A tryptophan on a surface loop marks this binding site on a bacterial N-acetylmuramoyl-L-alanine amidase, an enzyme that cleaves cell-wall peptidoglycan.

Target sequence: METNLSFRSLSNRTKTTALVLHHAQHNTWNVYDIHNFHKNEKGWSGIGYHFFITKNGKIYRGRPERCVGAHCLGHNGYTIGICAQGNFMVEKMPYSQKLALINLCGYLCSKYTIKAIKGHKDLIATDCPGTHYPLSEIKHSALHQTFNSTTYTIKPGDTLWAISRKFNTTVTELKLKNNLKSNIIYPNQILKI

Starting design, a 63-residue helical minibinder: MPFFTPEKEKLIKELVRKYRNSPGFKRKIEKIAKEDGVSNKVVLESGGMLPDKELKKLIKKLS

The two are predicted to dock like this:
């Protein structure tokens, strides 16, 4: 719990199937600056992004994770918005910020059934998240966060479902890769991931 | 905090005013909200977060 932002009237999101990557388009704006603009001066609910990542890689919570965001016109009902501090039309992303984004996206993919990681510009006409934002690298690294783990040894209490969520895949994909006829697995069995 | 420029404030006021006072504009906002499964307020909020050029284009497109 990295922030205690207060919000006016919010509604819950009923499904979460995509992540949308943004930049602040300002090199020094922090999560409180954005939140105060949206809430205190305009009578709106507060910051529209769910997460804000600083240049030094610190992750702040914005709008509550389970609530409908206000970050991508026409695409708020099914998405989590993730904003990186900086203006990536003109600056390069620091390594620690990039790593934090990869780790956050990987975490969210393990938590939800994420079908896509998109840049804001992939969904509407905008330059966000900026031409220097390493969009492809973050998408690839987050989706393959466990690719270095080519095998997994089953432990007592594991299920294919839990393992599939942990490694951002499906039960069907695991069964195909391992030639499994059923969902039955045994401790010490080795799975290809 | 100068990221809340007078121009941004003017554009946000224009967005809200057109939503309140222009039935055609309001109906377009309502259509976006319905298709996304969110409130009209969420549509206005997400529009208002756009950079000035993009917000200006949005207002013109929906007018």

All structures and binding changes described here are computed, not measured. The tryptophan, target Trp44, initially meets the binder's first and third helices, while the target loop from Leu73 to Gly77 meets the second helix, among others. Each trial applies several swaps to the working design, the best binder so far.

## Trial 1

The swaps are aspartate 36 to threonine, valine 43 to isoleucine and serine 46 to glycine. Binder Asp36 hydrogen-bonds to the backbone of target His75, Asn76 and Gly77. Binder Val43 grazes target Leu73, and Ser46 rests on target Ala70 and hydrogen-bonds to target Asn76.

What this variant does to predicted binding is reduce it sharply. No reliable pose emerges. Threonine lacks the charge that suits backbone amides and glycine has no hydroxyl, so lost hydrogen bonds are a plausible cause.

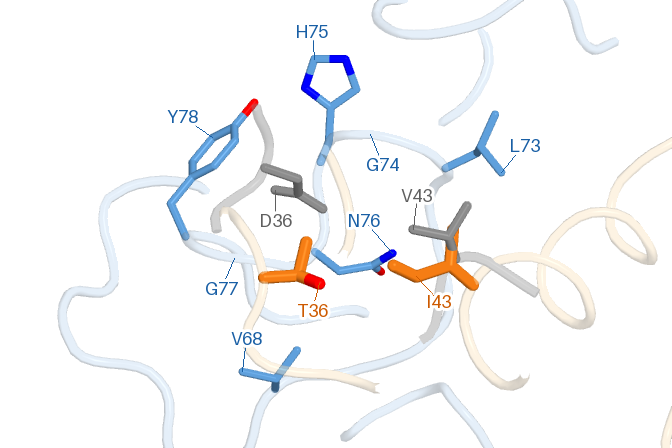
Aspartate 36 to threonine and valine 43 to isoleucine are overlaid on the earlier pose near target Leu73 to Tyr78, with old side chains gray, new ones orange and target residues blue. Each close-up shows one of several predicted models, with close polar atoms joined by dashes; the text follows the consensus of the predictions, so the two can differ.

## Trial 2

This trial changes isoleucine 12 to leucine and aspartate 36 to arginine. Binder Ile12 lies against target Lys42 and Trp44, while Asp36 holds the target loop's backbone.

Binding after these swaps is predicted to be much weaker, and the binder cannot be placed with confidence. Long, positive arginine probably fits poorly where a short carboxylate accepts hydrogen bonds, although the leucine may contribute.

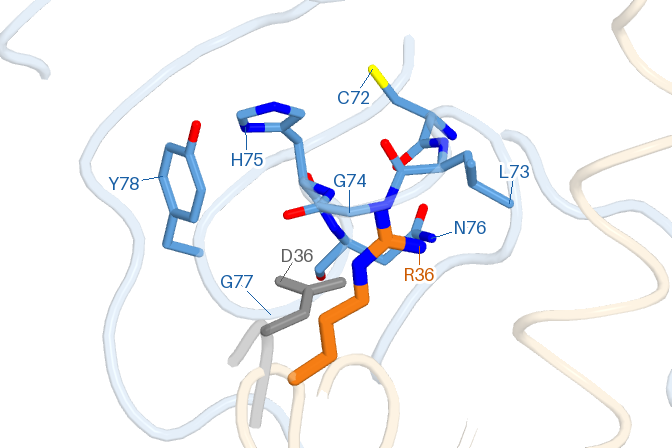
Aspartate 36 to arginine is overlaid on the earlier pose beside target Cys72 to Tyr78.

## Trial 3

Lysine 8 to arginine accompanies aspartate 36 to glutamate. Binder Lys8 has no lasting target contact, whereas Asp36 nestles against target Gly74 to Asn76.

The modelled interaction loses strength against the working design, and the pose is uncertain. Both swaps preserve charge, which suggests that the loop also cares about side-chain length.

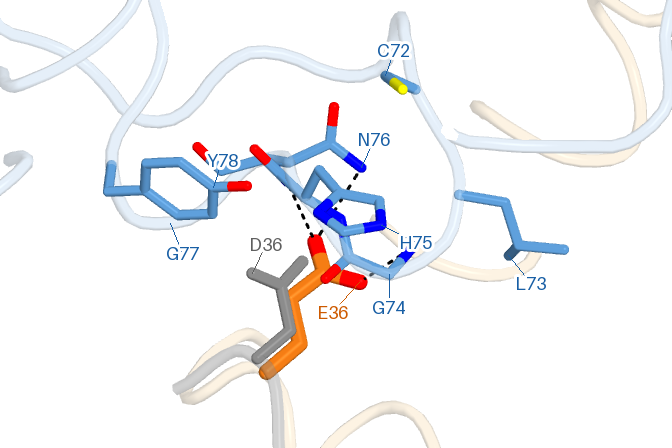
Aspartate 36 to glutamate is shown with target Cys72 to Tyr78.

## Trial 4

The swaps are valine 38 to serine and glycine 48 to alanine. Binder Val38, in a loop, contacts target Val68 and Asn76, and Gly48, in the third helix, skims target Trp44.

The pair merits a look because it improves predicted binding, and it enters the working design. Binder Ala48 now sits against target Trp44, while Ser38 only brushes target Val68. Binder Phe3 and Phe4 gain contacts and Asp36 adds a backbone-to-backbone hydrogen bond with target Gly77, though binder Ile12, Glu45 and Met49 lose some packing. The added methyl may both cover the tryptophan and steady the helix, but neither swap is tested alone.

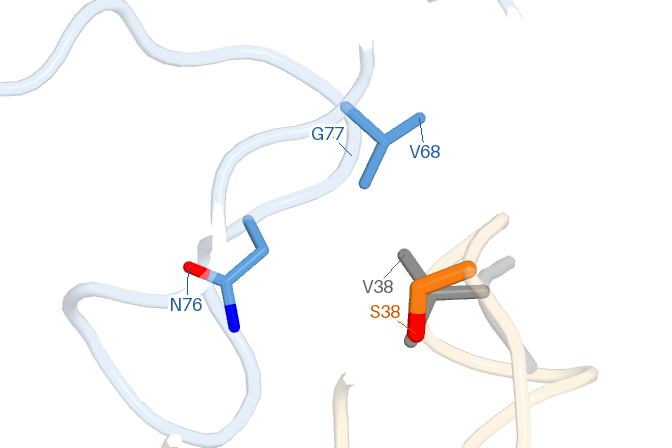
Valine 38 to serine is shown with target Val68, Asn76 and Gly77.

## Trial 5

This trial changes asparagine 40 to aspartate, proline 51 to serine and aspartate 52 to glutamate. Only the proline, in a binder loop, has a steady partner, target Thr126.

Once these swaps are made, the predicted interaction is badly undermined. Binder Ser51 makes no lasting contact, the pose shifts, and binder Phe4 and Met49 leave target Trp44, despite some gains elsewhere. Proline's rigid ring may help keep this loop in position.

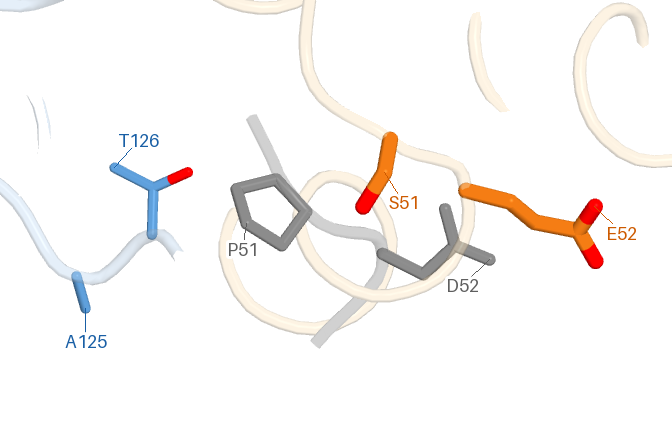
Proline 51 to serine and aspartate 52 to glutamate are shown with target Ala125 and Thr126.

## Trial 6

The swaps are serine 22 to asparagine, glutamate 30 to glutamine and glycine 37 to asparagine. The first two positions lack steady target contacts, and binder Gly37 lightly touches target Val68 and Gly77.

Their effect on predicted binding is to improve it, and all three are carried forward. The contacts stay the same and do not explain the gain.

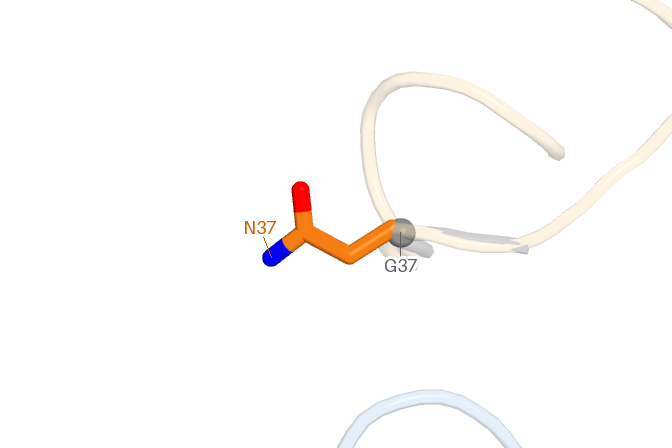
Glycine 37 to asparagine is shown, with no target residue near enough to draw.

## Trial 7

This trial changes lysine 41 to proline, glycine 47 to alanine and aspartate 52 to glutamate. Binder Lys41 leans on target Ser45, Gly47 grazes target Leu73, and Asp52 has no steady partner.

Binding after these swaps is predicted to be stronger, so they join the working design. No contact is gained: binder Pro41 only skims target Ser45, and binder Ser46 and Leu58 lose some packing. The benefit may be conformational, since proline can suit the start of a helix and alanine favors helices more than glycine does.

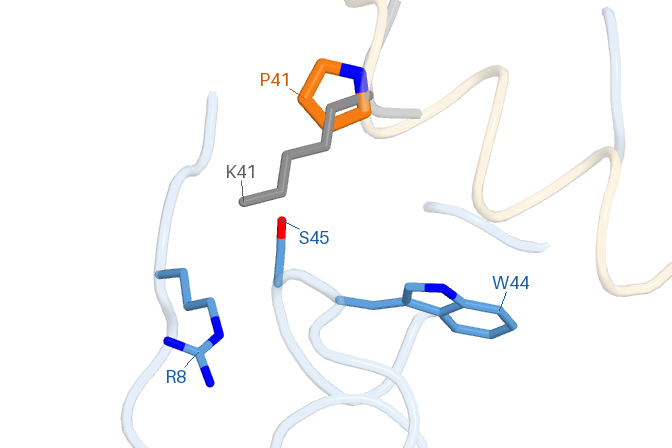
Lysine 41 to proline is shown with target Arg8, Trp44 and Ser45.

## Trial 8

The swaps are phenylalanine 4 to histidine, valine 43 to isoleucine and glutamate 45 to lysine. Binder Phe4 contacts target Phe37 and Lys42, and Val43 brushes target Leu73. Binder Glu45 lies on the target's Trp44, hydrogen-bonds to its Ser45 and forms a salt bridge with its Arg63.

The modelled interaction loses much of its strength, and no dependable pose remains. Placing lysine near the arginine likely turns attraction into repulsion, though the other swaps may add to the loss.

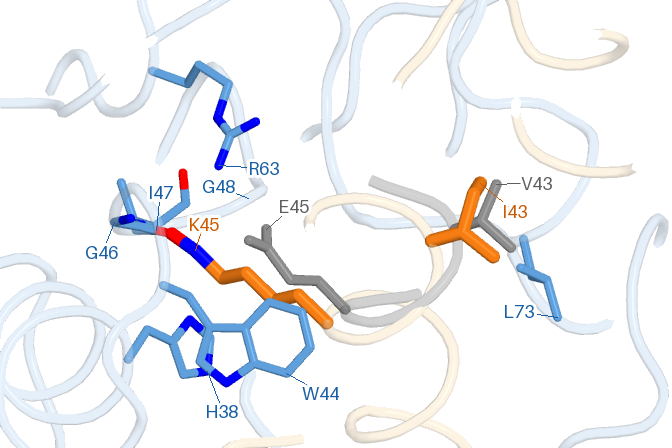
Glutamate 45 to lysine and valine 43 to isoleucine are shown with target residues including Trp44, Arg63 and Leu73.

## Trial 9

This trial changes asparagine 37 to arginine, serine 46 to alanine and glutamate 54 to aspartate. Binder Asn37 skims target Val68 and Gly77, Ser46 touches target Leu73 and hydrogen-bonds to target Asn76, and Glu54 rests on target Ala125.

The combination is notable because it severely impairs predicted binding, leaving the pose unresolved. Alanine cannot supply serine's side-chain hydrogen bond, which is one possible cause among the three swaps.

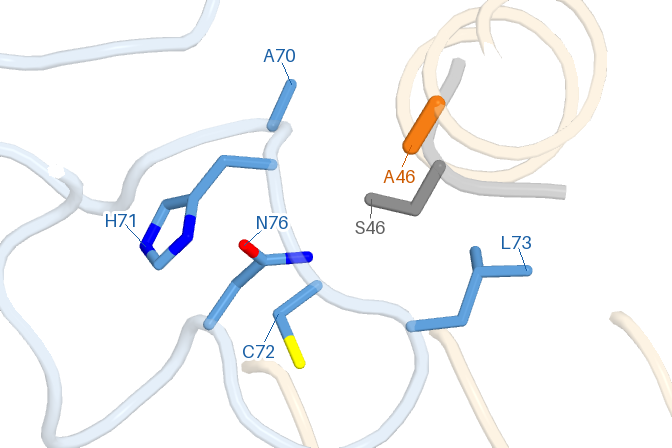
Serine 46 to alanine is shown with target Ala70 to Leu73 and Asn76.

## Trial 10

Phenylalanine 3 to aspartate accompanies methionine 49 to arginine. Binder Phe3 sits among target His26, Trp29 and Phe37, and Met49 lies against target Trp44.

Once both are made, the predicted interaction is greatly weakened. Binder Asp3 merely grazes target Gln25, while Arg49 hydrogen-bonds to target His38 and Tyr49. The new polar contacts apparently cannot repay the lost packing against aromatic rings.

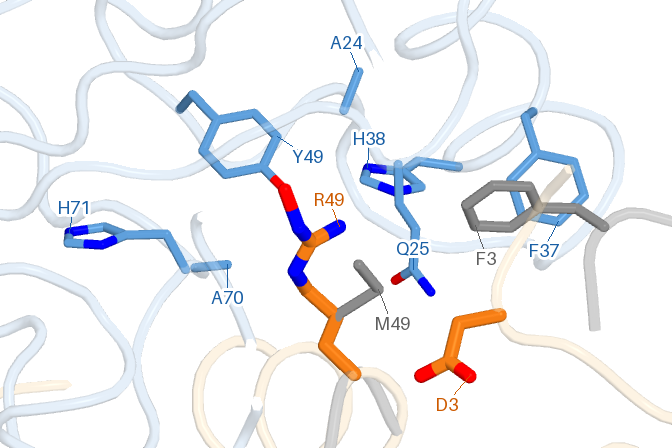
Methionine 49 to arginine and phenylalanine 3 to aspartate are shown with target residues including Gln25, Phe37, His38 and Tyr49.

## Trial 11

The swaps are valine 42 to leucine, methionine 49 to isoleucine and proline 51 to serine. Binder Val42 fits against target Val68, Ala70 and Asn76, Met49 against target Trp44, and Pro51 against target Thr126.

What the variant does to computed binding is reduce it greatly, with no trustworthy pose. The first two swaps stay hydrophobic, so shape may matter there, but the proline swap, shared with trial 5, could also account for the loss.

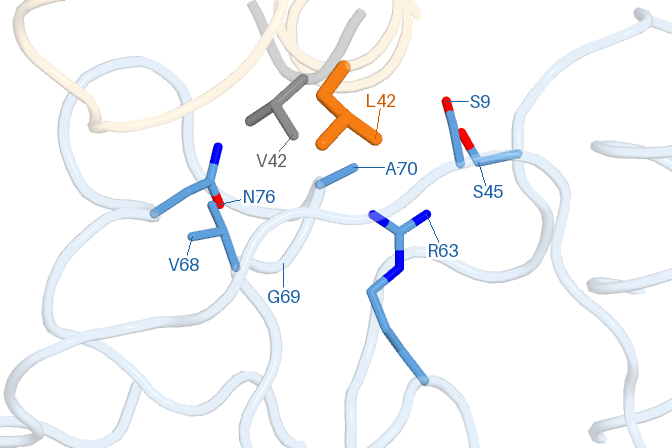
Valine 42 to leucine is shown with target residues including Val68, Ala70 and Asn76.

## Trial 12

This trial changes phenylalanine 4 to tryptophan and aspartate 36 to asparagine. Binder Phe4 touches target Phe37 and Lys42, and Asp36 bonds to the backbone of target His75 to Gly77.

Binding afterwards is predicted to be far weaker. Binder Trp4 keeps those partners and adds target Trp29, but binder Asn36 loses the hydrogen bonds and touches only target Gly74. Binder Met49 also leaves target Trp44. Since asparagine is about the size of aspartate, the loop seems to need the carboxylate itself.

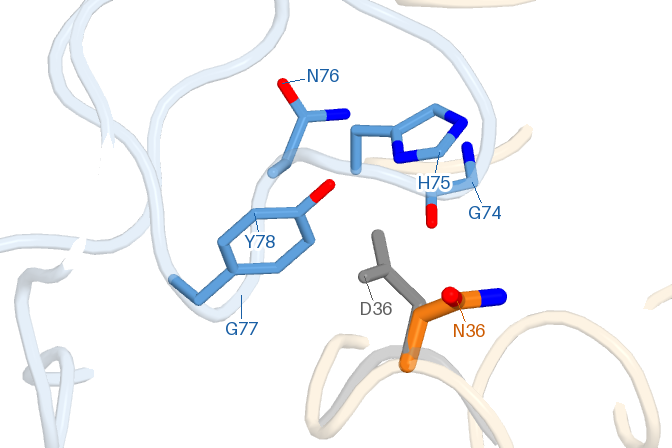
Aspartate 36 to asparagine is shown with target Gly74 to Tyr78.

## Trial 13

The swaps are aspartate 36 to asparagine, serine 46 to glutamate and proline 51 to serine. Binder Asp36 and Ser46 both hydrogen-bond to target Asn76, and Pro51 meets target Thr126.

The predicted interaction loses considerable strength, and its geometry is uncertain. Glutamate may crowd the serine's space, although both other swaps have already appeared in unfavorable variants.

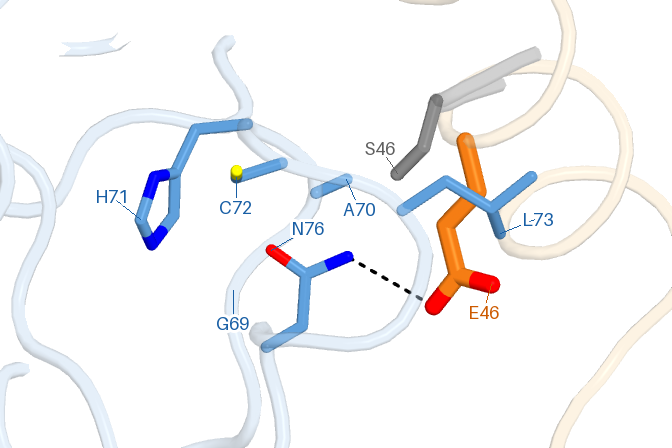
Serine 46 to glutamate is shown with target Gly69 to Leu73 and Asn76.

## Trial 14

This trial changes glutamate 9 to serine, glutamate 45 to methionine and proline 51 to serine. The binder glutamates form salt bridges with target Lys42 and Arg63, respectively, and the proline touches target Thr126.

The set deserves attention because it strongly impairs modelled binding. No convincing pose is found. Neutral side chains cannot form the salt bridges, a likely cost that cannot be separated from the proline swap.

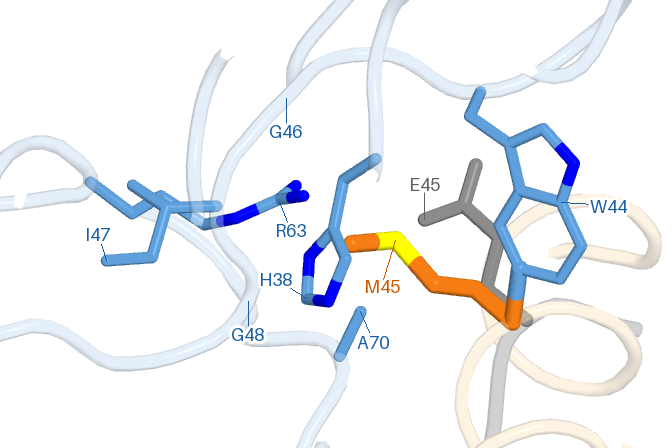
Glutamate 45 to methionine is shown with target residues including His38, Trp44 and Arg63.

## Trial 15

The swaps are aspartate 36 to glutamate, serine 46 to glutamate and alanine 48 to glutamate. The first two binder residues engage the target loop around Asn76, and the alanine contacts target Trp44.

With these swaps made, the predicted interaction is severely undermined and has no settled pose. Longer acidic side chains probably fit these close contacts poorly and may repel one another.

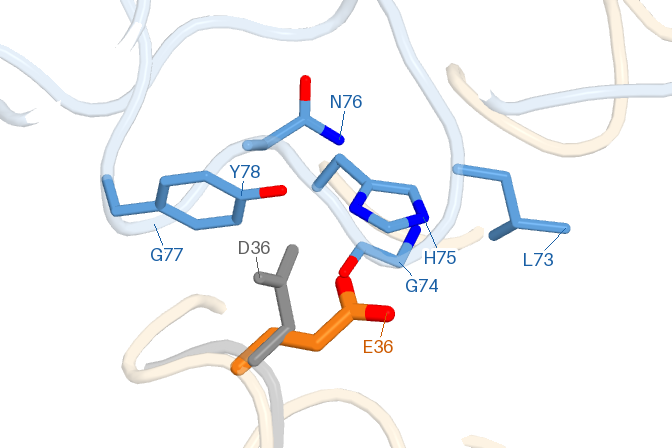
Aspartate 36 to glutamate is overlaid on the earlier pose beside target Leu73 to Tyr78.

## Trial 16

Valine 43 to alanine accompanies glutamate 54 to methionine. Binder Val43 brushes target Leu73, and Glu54, in the fourth helix, rests on target Ala125.

Their effect on predicted binding is to reduce it. Binder Ala43 still brushes target Leu73, and Met54 reaches target Ile124 as well as Ala125, so the contacts do not account for the decline.

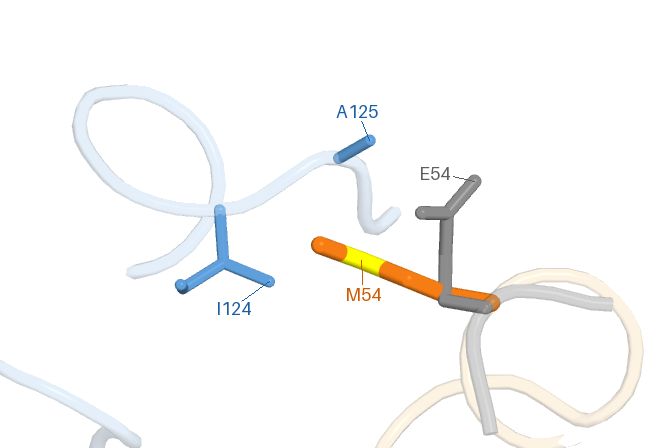
Glutamate 54 to methionine is shown with target Ile124 and Ala125.

## Trial 17

The swaps are phenylalanine 3 to tyrosine, aspartate 36 to methionine and serine 46 to aspartate. Binder Phe3 contacts target His26, Trp29 and Phe37, while binder Asp36 and Ser46 hydrogen-bond to the loop around target Asn76.

Binding after these swaps is expected to be much weaker, with no reliable placement of the binder. Methionine cannot reproduce the carboxylate's hydrogen bonds, which probably contributes.

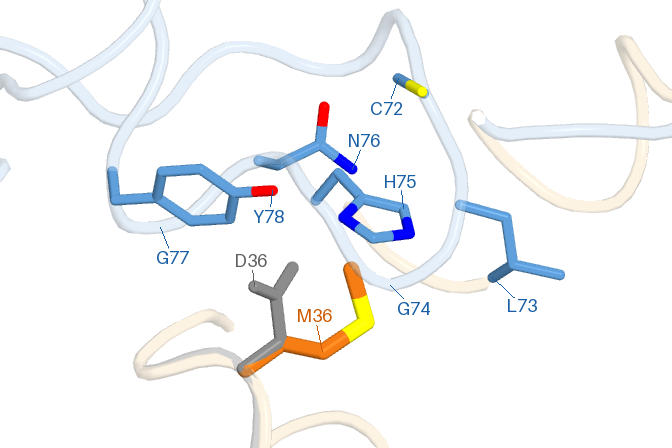
Aspartate 36 to methionine is overlaid on the earlier pose beside target Cys72 to Tyr78.

## The resulting design

The best design is the variant from trial 7, which also carries the swaps from trials 4 and 6. It has a confidently modelled interface and is predicted to bind far better than the start.

Final sequence: MPFFTPEKEKLIKELVRKYRNNPGFKRKIQKIAKEDNSSNPVVLESAAMLPEKELKKLIKKLS

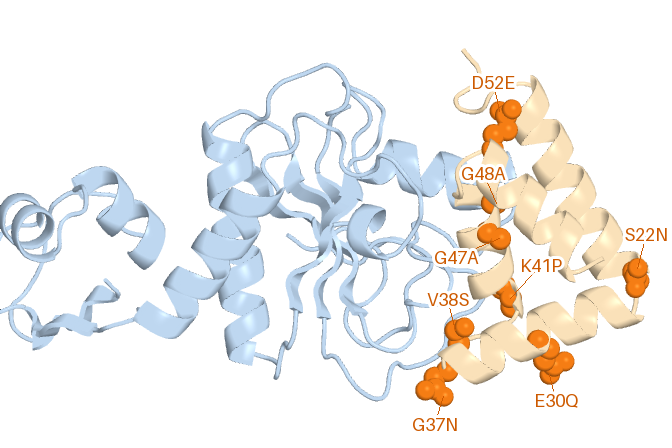
The whole final complex is shown with the target pale blue, the binder pale orange and side chains that differ from the start as orange spheres.

The predictions most consistently favor a short carboxylate, binder Asp36, against the backbone of target His75 to Gly77. Every variant replacing it fares worse, even with glutamate or asparagine, although no swap is tested alone. They also favor a small hydroxyl at binder position 46 for target Asn76, and glutamates at binder positions 9 and 45 for target Lys42 and Arg63.

Among nonpolar contacts, the predictions favor aromatic rings at binder positions 3 and 4 around target Phe37, a compact valine at 42 against target Val68 and Ala70, alanine 48 and methionine 49 on target Trp44, and proline 51 on target Thr126. They disfavor removing the key acidic groups, putting charges into nonpolar contacts and enlarging binder Ser46. The predicted gains come from modest swaps at the margins of the interface or away from it, with these anchors left in place.